# Designing a minibinder for the glycine cleavage system H protein

A single lysine, perched on a loop between two strands, distinguishes this site: in the bacterial glycine cleavage system H protein, it is the residue that carries the lipoyl cofactor. Here that protein is the target for a minibinder of 93 residues.

Target sequence: MSDKKYSREHEWVETGADGIATIGITVHAQDALGDVVFVDLPEVGRVLAAGEVAGVVESVKAAADVYAPLSGEVTEVNEGLRNDPSLANSDPLGAGWFFRVRPSAPDEFGTLLDEPGYAEFVKSAS

Starting binder: GLPRRLRRKYERLVAAFERGKREYRRARREGLAPSLADVAENPRLRNEPLPIRFVREEAERLSPREREEILRYARRLRGDAASAIVAAIELLR

The two are predicted to dock like this:
Amino acid sequence: MSDKKYSREHEWVETGADGIATIGITVHAQDALGDVVFVDLPEVGRVLAAGEVAGVVESVKAAADVYAPLSGEVTEVNEGLRNDPSLANSDPLGAGWFFRVRPSAPDEFGTLLDEPGYAEFVKSAS
Amino acid sequence: GLPRRLRRKYERLVAAFERGKREYRRARREGLAPSLADVAENPRLRNEPLPIRFVREEAERLSPREREEILRYARRLRGDAASAIVAAIELLR
């Protein structure tokens, strides 16, 4: 998935042809969390500001906030993930997506890292 | 539906979930809720899994048969409380 963008908070973003952004957590994040057992997803229709807490992910060892990487209205949440939280571990970049937003501030895309930039960020933070 | 004898017990599980959410939101307001970056930087980081902790503790007070009946019921529902109750009971199986 070469078109994904990334936050420094380890969320990924992928925008579809309709302009809707899909958001999830990275392979690095789920590996650090361990086994995910519960997710708290935003309500559809909620308007998020970039950097706002959008949800919570809970593993066997830790619960962590998931931030909105972009401002926008929540259009969909992943009910499949709510029903099977282990998808965040087994397929974090695909079926393990968390929520979708309609972006409201296009200039915010420039704040996100591309794949090589995210890889370098993860390497330098270790 | 859920048998009458189990309705009050289910309500306690829902209340336990709502308490856990309030405690987690309080922790966040006090600056104690980790980000994914915090977890990534410290893989040994552990905090209480507040969203389902109280649900799990309340579910432990039920018999295995009661947990299975409630699990069957909750799996048919939508929403975060039902999802948390399923998650908590699954951890006990």

Every structure and every verdict on binding below is computed, and none is measured.

The lysine is the target's Lys61. Nearby lie the acidic Asp40, Glu58 and Asp65, the aromatic Phe38, and a nonpolar patch formed by Ile25, Ala29, Leu33 and Ala64. Each step applies one or more binder mutations to the incumbent, the best design so far, and is judged against it.

## The acidic edges of the site

What does R28K, in the binder's first helix, do to the starting design? It is predicted to weaken binding greatly. The binder's Arg28 lies against the target's Val53 and forms a salt bridge with Asp65. Lysine keeps the bridge and rests on Asp65, but no longer reaches Val53. The neighboring binder loop suffers too: Pro34 loses its backbone hydrogen bond to Asp65, and Ser35 lets go of the target's Glu9 and Tyr67. Positive charge alone is evidently insufficient, so arginine's longer reach and broad, flat tip may matter.

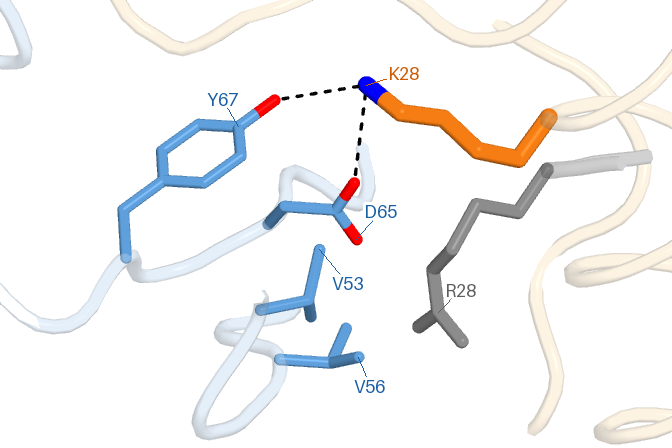
R28K near the target's Val53, Val56, Asp65 and Tyr67, with the old side chain in gray, the new one in orange and target residues in blue. Here and below, any dashes link polar atoms that lie close in one sampled model; the description keeps to bonds found in a majority of the models.

How does A37G, in the second helix, compare? The modelled interaction is essentially unchanged, and the starting design remains the incumbent. The binder's Ala37 only grazes the target's Arg8, Glu9 and His10, and glycine still brushes the last two. The hydrogen bond from binder Ser35 to Glu9 disappears without evident cost. The alanine's methyl group probably contributes little.

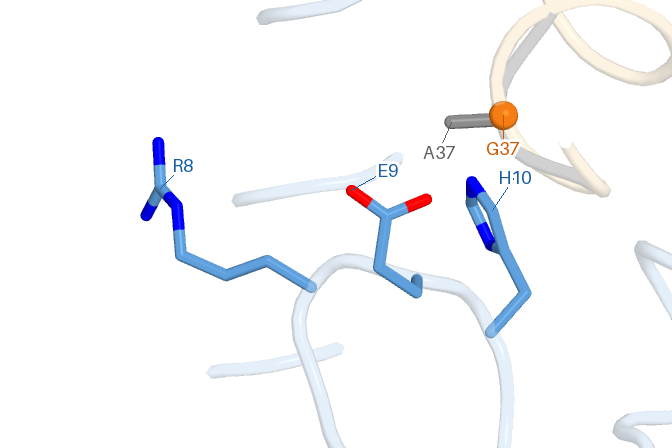
A37G beside the target's Arg8, Glu9 and His10.

What follows from D80N, in the fifth helix? The design is predicted to bind much better and becomes the incumbent. The binder's Asp80 sits close to the target's Asp40, bringing negative charges together. Asparagine is nearly the same shape, but it is neutral and can both donate and accept hydrogen bonds. It settles against Asp40 and bonds to that residue, to Arg82 and to the backbone of Leu41. Elsewhere, binder Tyr24 gains a hydrogen bond to the backbone of the target's Ala63. The likely explanation is that a repulsion gives way to a well-matched polar network.

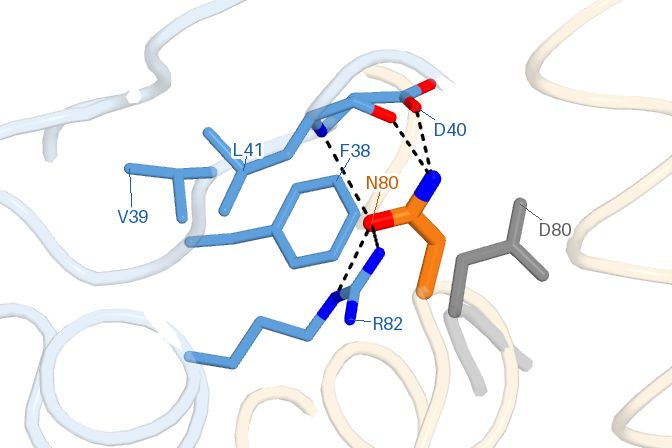
D80N among the target's Phe38, Val39, Asp40, Leu41 and Arg82.

How does the same position respond to N80F? The predicted effect is strongly negative, so Asn80 stays. Phenylalanine lies against the target's Phe38, Val39, Asp40 and Arg82, but its ring cannot reproduce the amide's hydrogen bonds. Binder Arg78 also loses its salt bridge with the target's Glu79, and Tyr24 its bond to Ala63. Added nonpolar contact seems a poor exchange for satisfying these polar groups.

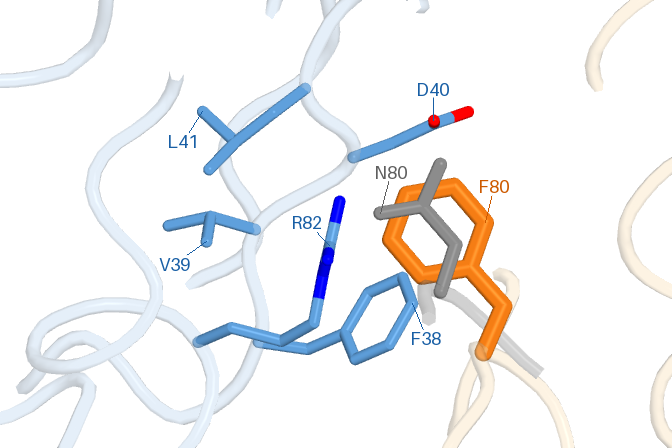
N80F with the target's Phe38, Val39, Asp40, Leu41 and Arg82.

## The nonpolar patch and the central strands

What happens with L36R, in the binder's second helix? The modelled interaction gets much weaker. The binder's Leu36 nestles among the target's Ile25, Ala29, Leu33 and Ala64. Arginine retains only Ala64 from that set, instead forming a salt bridge with Glu11 and hydrogen bonds to the backbones of Glu9 and Asp65. Binder Pro34 and Ser35 lose their own hydrogen bonds to the target. The new polar links apparently cannot repay the loss of a buried hydrophobic side chain.

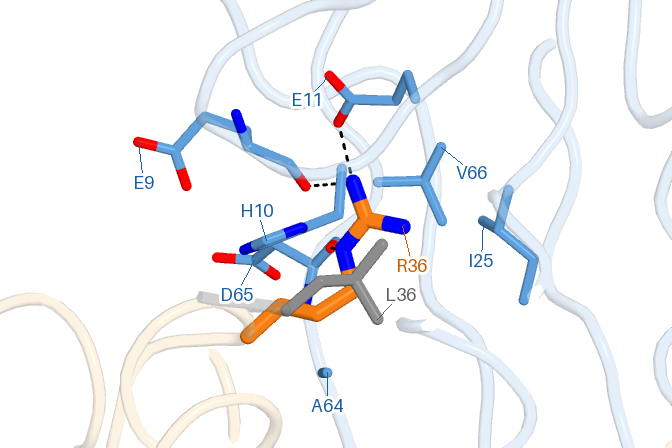
L36R with the target's Glu9, His10, Glu11, Ile25, Ala64 and Asp65.

Back in the fifth helix, what is the effect of N80P? The design ranks far worse. Proline makes only glancing contact with the target's Phe38 and Arg82, and the hydrogen bonds to Asp40, Leu41 and Arg82 are gone. Proline can also strain a helix, but the simpler inference covers phenylalanine and aspartate as well: none of them offers the side-chain donor that asparagine presents to Asp40 and the Leu41 backbone.

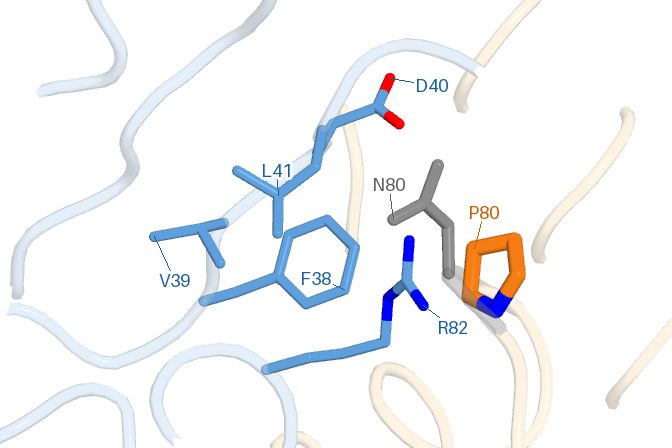
N80P near the target's Phe38, Asp40, Leu41 and Arg82.

How does Y24R/I52Y, spanning the first and third helices, fare? The pair is predicted to weaken binding sharply. The binder's Tyr24 covers the target's Val56 and Ala63. Arginine keeps the Ala63 contact and backbone hydrogen bond and adds a salt bridge with Asp65, but gives up Val56. The binder's Ile52 fits against the target's Phe38 and Glu58, whereas tyrosine shifts to Val37, retaining the backbone bond to Glu58. Binder Leu50 also slips off Glu58 and Ala62. Both mutations sacrifice packing, and this step cannot divide the blame.

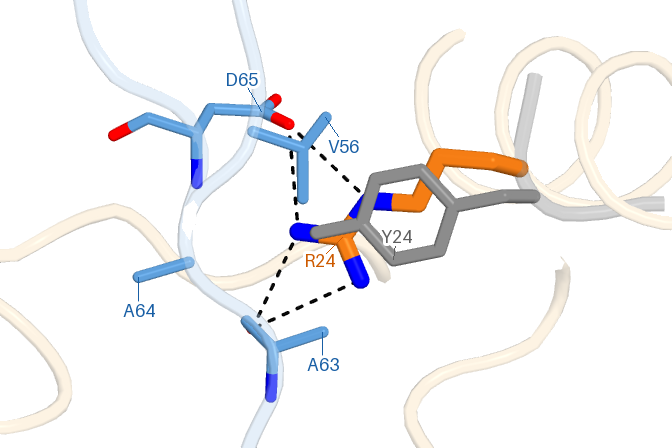
Y24R beside the target's Val56, Ala63, Ala64 and Asp65.

What does R28I bring to the first helix? The design is predicted to bind much worse. Isoleucine touches the target's Val53 and Val56, but loses both the packing and the salt bridge that Arg28 has with Asp65. Binder Tyr24 loses its bond to Ala63, and a new salt bridge from binder Arg25 to the target's Asp40 does not compensate. Lysine holds Asp65 without Val53, and isoleucine does the reverse, which suggests that this position benefits from spanning both.

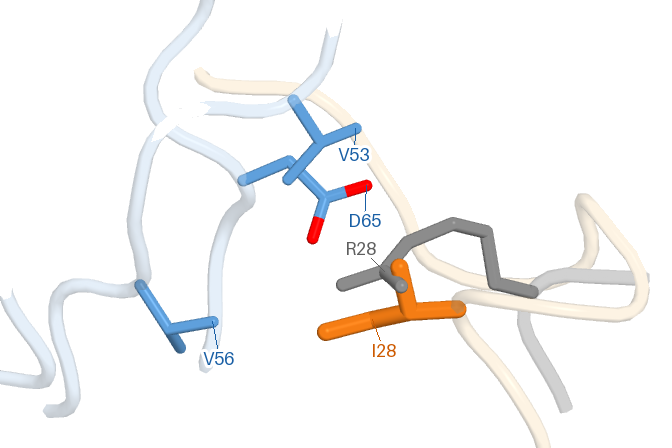
R28I with the target's Val53, Val56 and Asp65.

And I52F alone, in the third helix? The modelled interaction gets far weaker. Like tyrosine, phenylalanine preserves the backbone hydrogen bond to the target's Glu58 but moves toward Val37, abandoning the side-chain contacts with Phe38 and Glu58. Binder Leu50 loses touch with Ala62, and Tyr24 loses its bond to Ala63. The space appears to suit a compact, branched side chain better than a ring. The tyrosine at position 52 could therefore account for the earlier pair's decline, leaving the effect of Y24R unsettled.

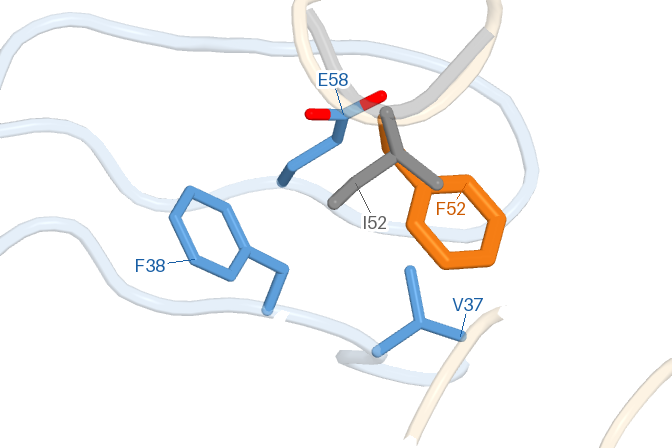
I52F beside the target's Val37, Phe38 and Glu58.

Returning to the second helix, where does L36H land? It ranks far worse than the incumbent. Histidine keeps Leu36's contacts with the target's Ile25, Ala29 and Ala64, adds His10 and Asp65, and hydrogen-bonds to the backbones of Glu9 and Asp65. However, it loses Leu33, while binder Arg28 leaves Val53 and Ser35 leaves Tyr67. As with arginine, a polar group seems ill suited to this patch, however well connected it looks.

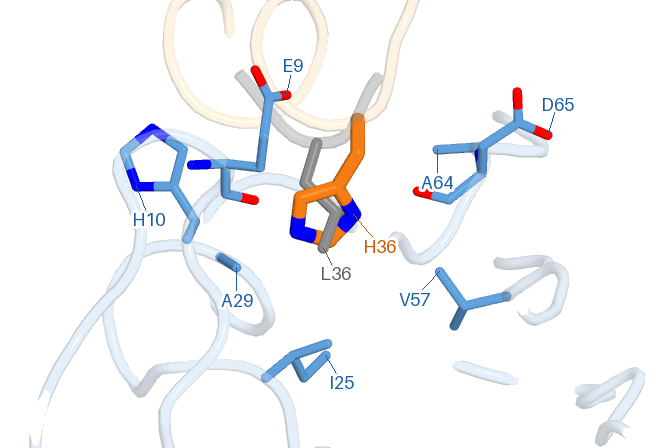
L36H among the target's Glu9, His10, Ile25, Ala29, Ala64 and Asp65.

## The binder's loops and their flanking helices

What comes of K21R/L50K, in the first helix and the loop before the third? The pair is predicted to strengthen binding and joins Asn80 in the new incumbent. The binder's Arg21 maintains the salt bridge that Lys21 makes with the target's Asp40. Lys50 keeps leucine's contacts with the target's Glu58, Ala62 and Ala63 and extends to Lys61. Its long hydrocarbon stem can stand in for leucine, and its charge may suit the acidic surroundings, although it forms no salt bridge in the model. Neither mutation is tested alone, so the credit belongs to the pair.

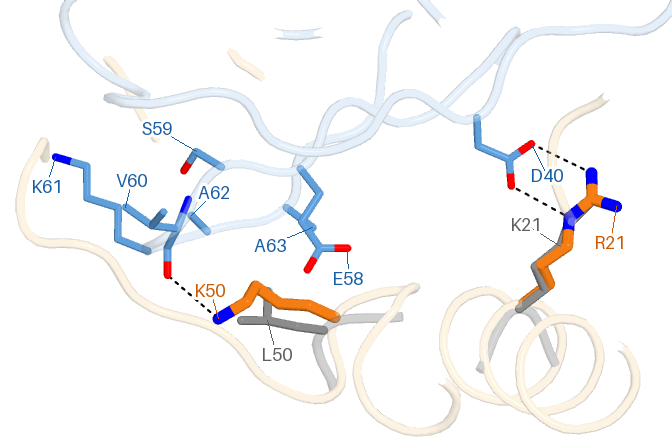
L50K and K21R with the target's Asp40, Glu58, Lys61, Ala62 and Ala63.

How does R21N/S35W, in the first helix and the loop after it, turn out? The predicted effect is large and negative. The binder's shorter, neutral Asn21 scarcely reaches the target's Asp40, and the salt bridge is lost. Trp35 trades serine's hydrogen bond to the target's Glu9 for one to the Asp65 backbone, spreading over Glu9, His10 and Tyr67. Meanwhile, binder Pro34 loses its backbone bond to Asp65, Arg28 leaves Val53, and Tyr24 switches its hydrogen bonding from Ala63 to Asp65. The missing charge, the added bulk or both could be responsible.

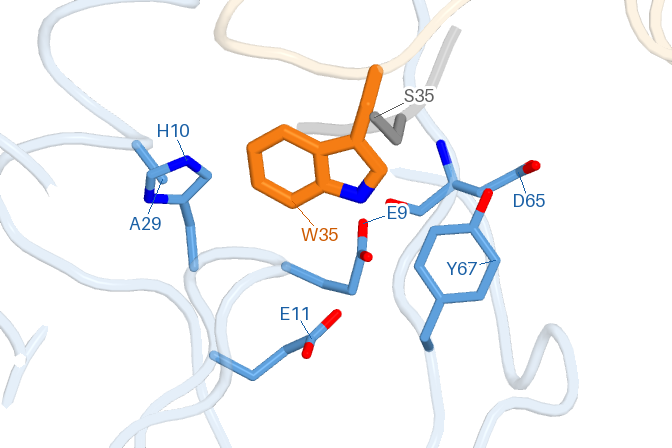
S35W near the target's Glu9, His10, Glu11, Asp65 and Tyr67.

What about A33E, in that same loop? The design is predicted to bind worse. The binder's Ala33 just skims the target's Asp65, and glutamate finds no lasting partner. Again Pro34 loses its backbone bond, Arg28 leaves Val53, and Tyr24 turns toward Asp65. Direct contacts at position 33 explain little, but an acid near Asp65 may nudge the loop out of place.

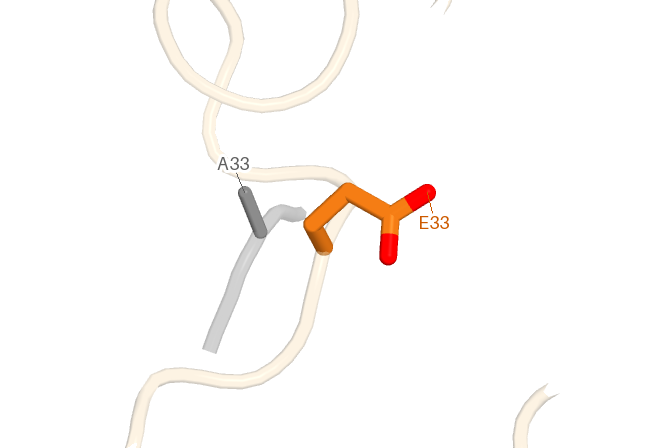
A33E, with the old binder laid onto the new pose and no target residue close enough to be drawn.

How does A33D/L36M, in the loop and the second helix, compare? The modelled interaction gets weaker. The binder's Asp33, like glutamate, makes no stable contact with the target. Met36 keeps leucine's contacts with the target's Ala29, Leu33 and Ala64, exchanging Ile25 for His10. Binder Arg28 no longer rests against Val53 or Asp65. The decline is milder than with arginine or histidine at position 36, consistent with a preference for nonpolar side chains there. Since an acid at position 33 is unfavorable by itself, methionine's own effect remains uncertain.

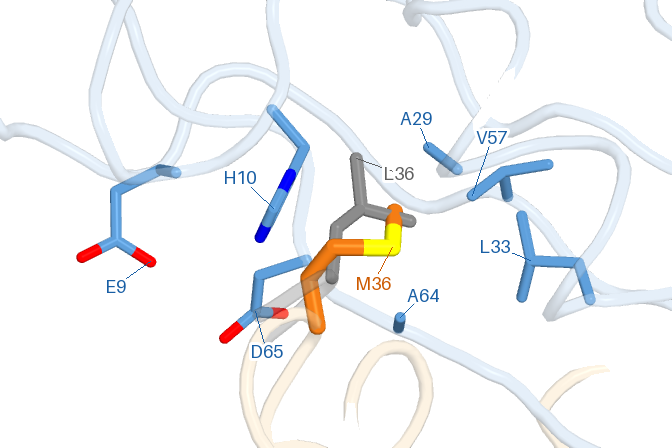
L36M among the target's Glu9, His10, Ala29, Leu33, Ala64 and Asp65.

What is the result of R28E/R46Y, in the first helix and the loop after the second? The design ranks worse. The binder's Glu28 still lies against the target's Val53 and Asp65, but like charges now face each other in place of the salt bridge. Tyr46 rests on the target's Lys61, as arginine does. Elsewhere, binder Leu36 loses Ala64 and Pro51 loses Phe38. Repulsion is a plausible cause, yet the decline is smaller than with lysine or isoleucine at position 28. Retained packing or Tyr46 may soften it; the contacts do not settle which.

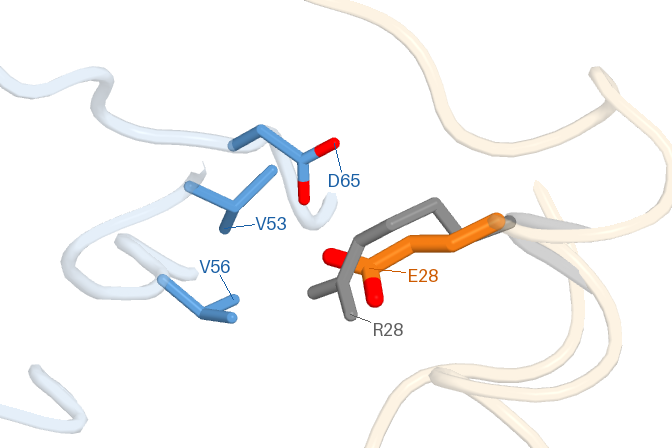
R28E with the target's Val53, Val56 and Asp65.

What does N47H/S83L do, in that loop and the fifth helix? It is predicted to weaken binding considerably, so neither mutation is kept. The binder's Asn47 hydrogen-bonds to the backbone of the target's Ala63, while histidine holds no steady contact. The binder's Leu83 keeps serine's contact with the target's Arg82 and adds the target's Asn83. Binder Pro51 comes away from Phe38 and Glu58. Losing Asn47 may loosen the loop, but the leucine cannot be ruled out as a cause.

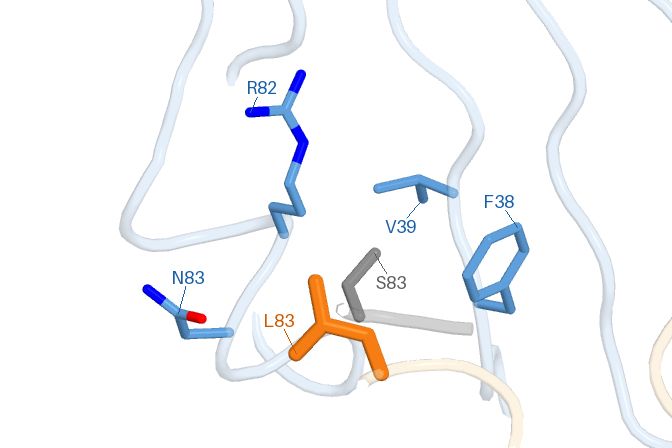
S83L beside the target's Phe38, Val39, Arg82 and Asn83.

## The interface as a whole

The best design carries K21R/L50K/D80N. It is predicted to bind much better than the starting design, and its interface is modelled with confidence.

Final binder: GLPRRLRRKYERLVAAFERGRREYRRARREGLAPSLADVAENPRLRNEPKPIRFVREEAERLSPREREEILRYARRLRGNAASAIVAAIELLR

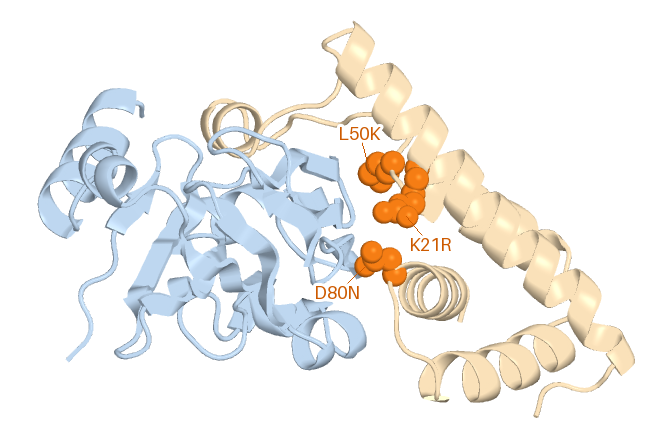
The whole final complex, with the target in pale blue, the binder in pale orange and the side chains that differ from the start as orange spheres.

The predictions favor answering the target's acids with positive or neutral polar groups. The clearest case is asparagine at binder position 80, which links to Asp40, Arg82 and the Leu41 backbone. Arginine is preferred at position 28, where it spans Val53 and forms a salt bridge with Asp65. Arg21, facing Asp40, and Lys50, lying along the Lys61 loop, are favored as a pair.

On the nonpolar surfaces, the predictions favor aliphatic side chains of moderate size: leucine at binder position 36 for the patch around Ile25 and Leu33, and isoleucine at position 52 against Phe38 and Glu58. The binder's Phe17, Pro51 and Ala84 also surround Phe38, though they are never varied. Tyr24, Ser35 and Asn47 are reasonable to keep, but are changed only alongside other mutations. Position 37 tolerates glycine as well as alanine.

The predictions argue against acids near the target's Asp40 and Asp65, phenylalanine or proline at binder position 80, polar side chains at 36, and aromatic rings at 52. Extra contacts are expected to help little when they displace the packing and hydrogen bonds already in place.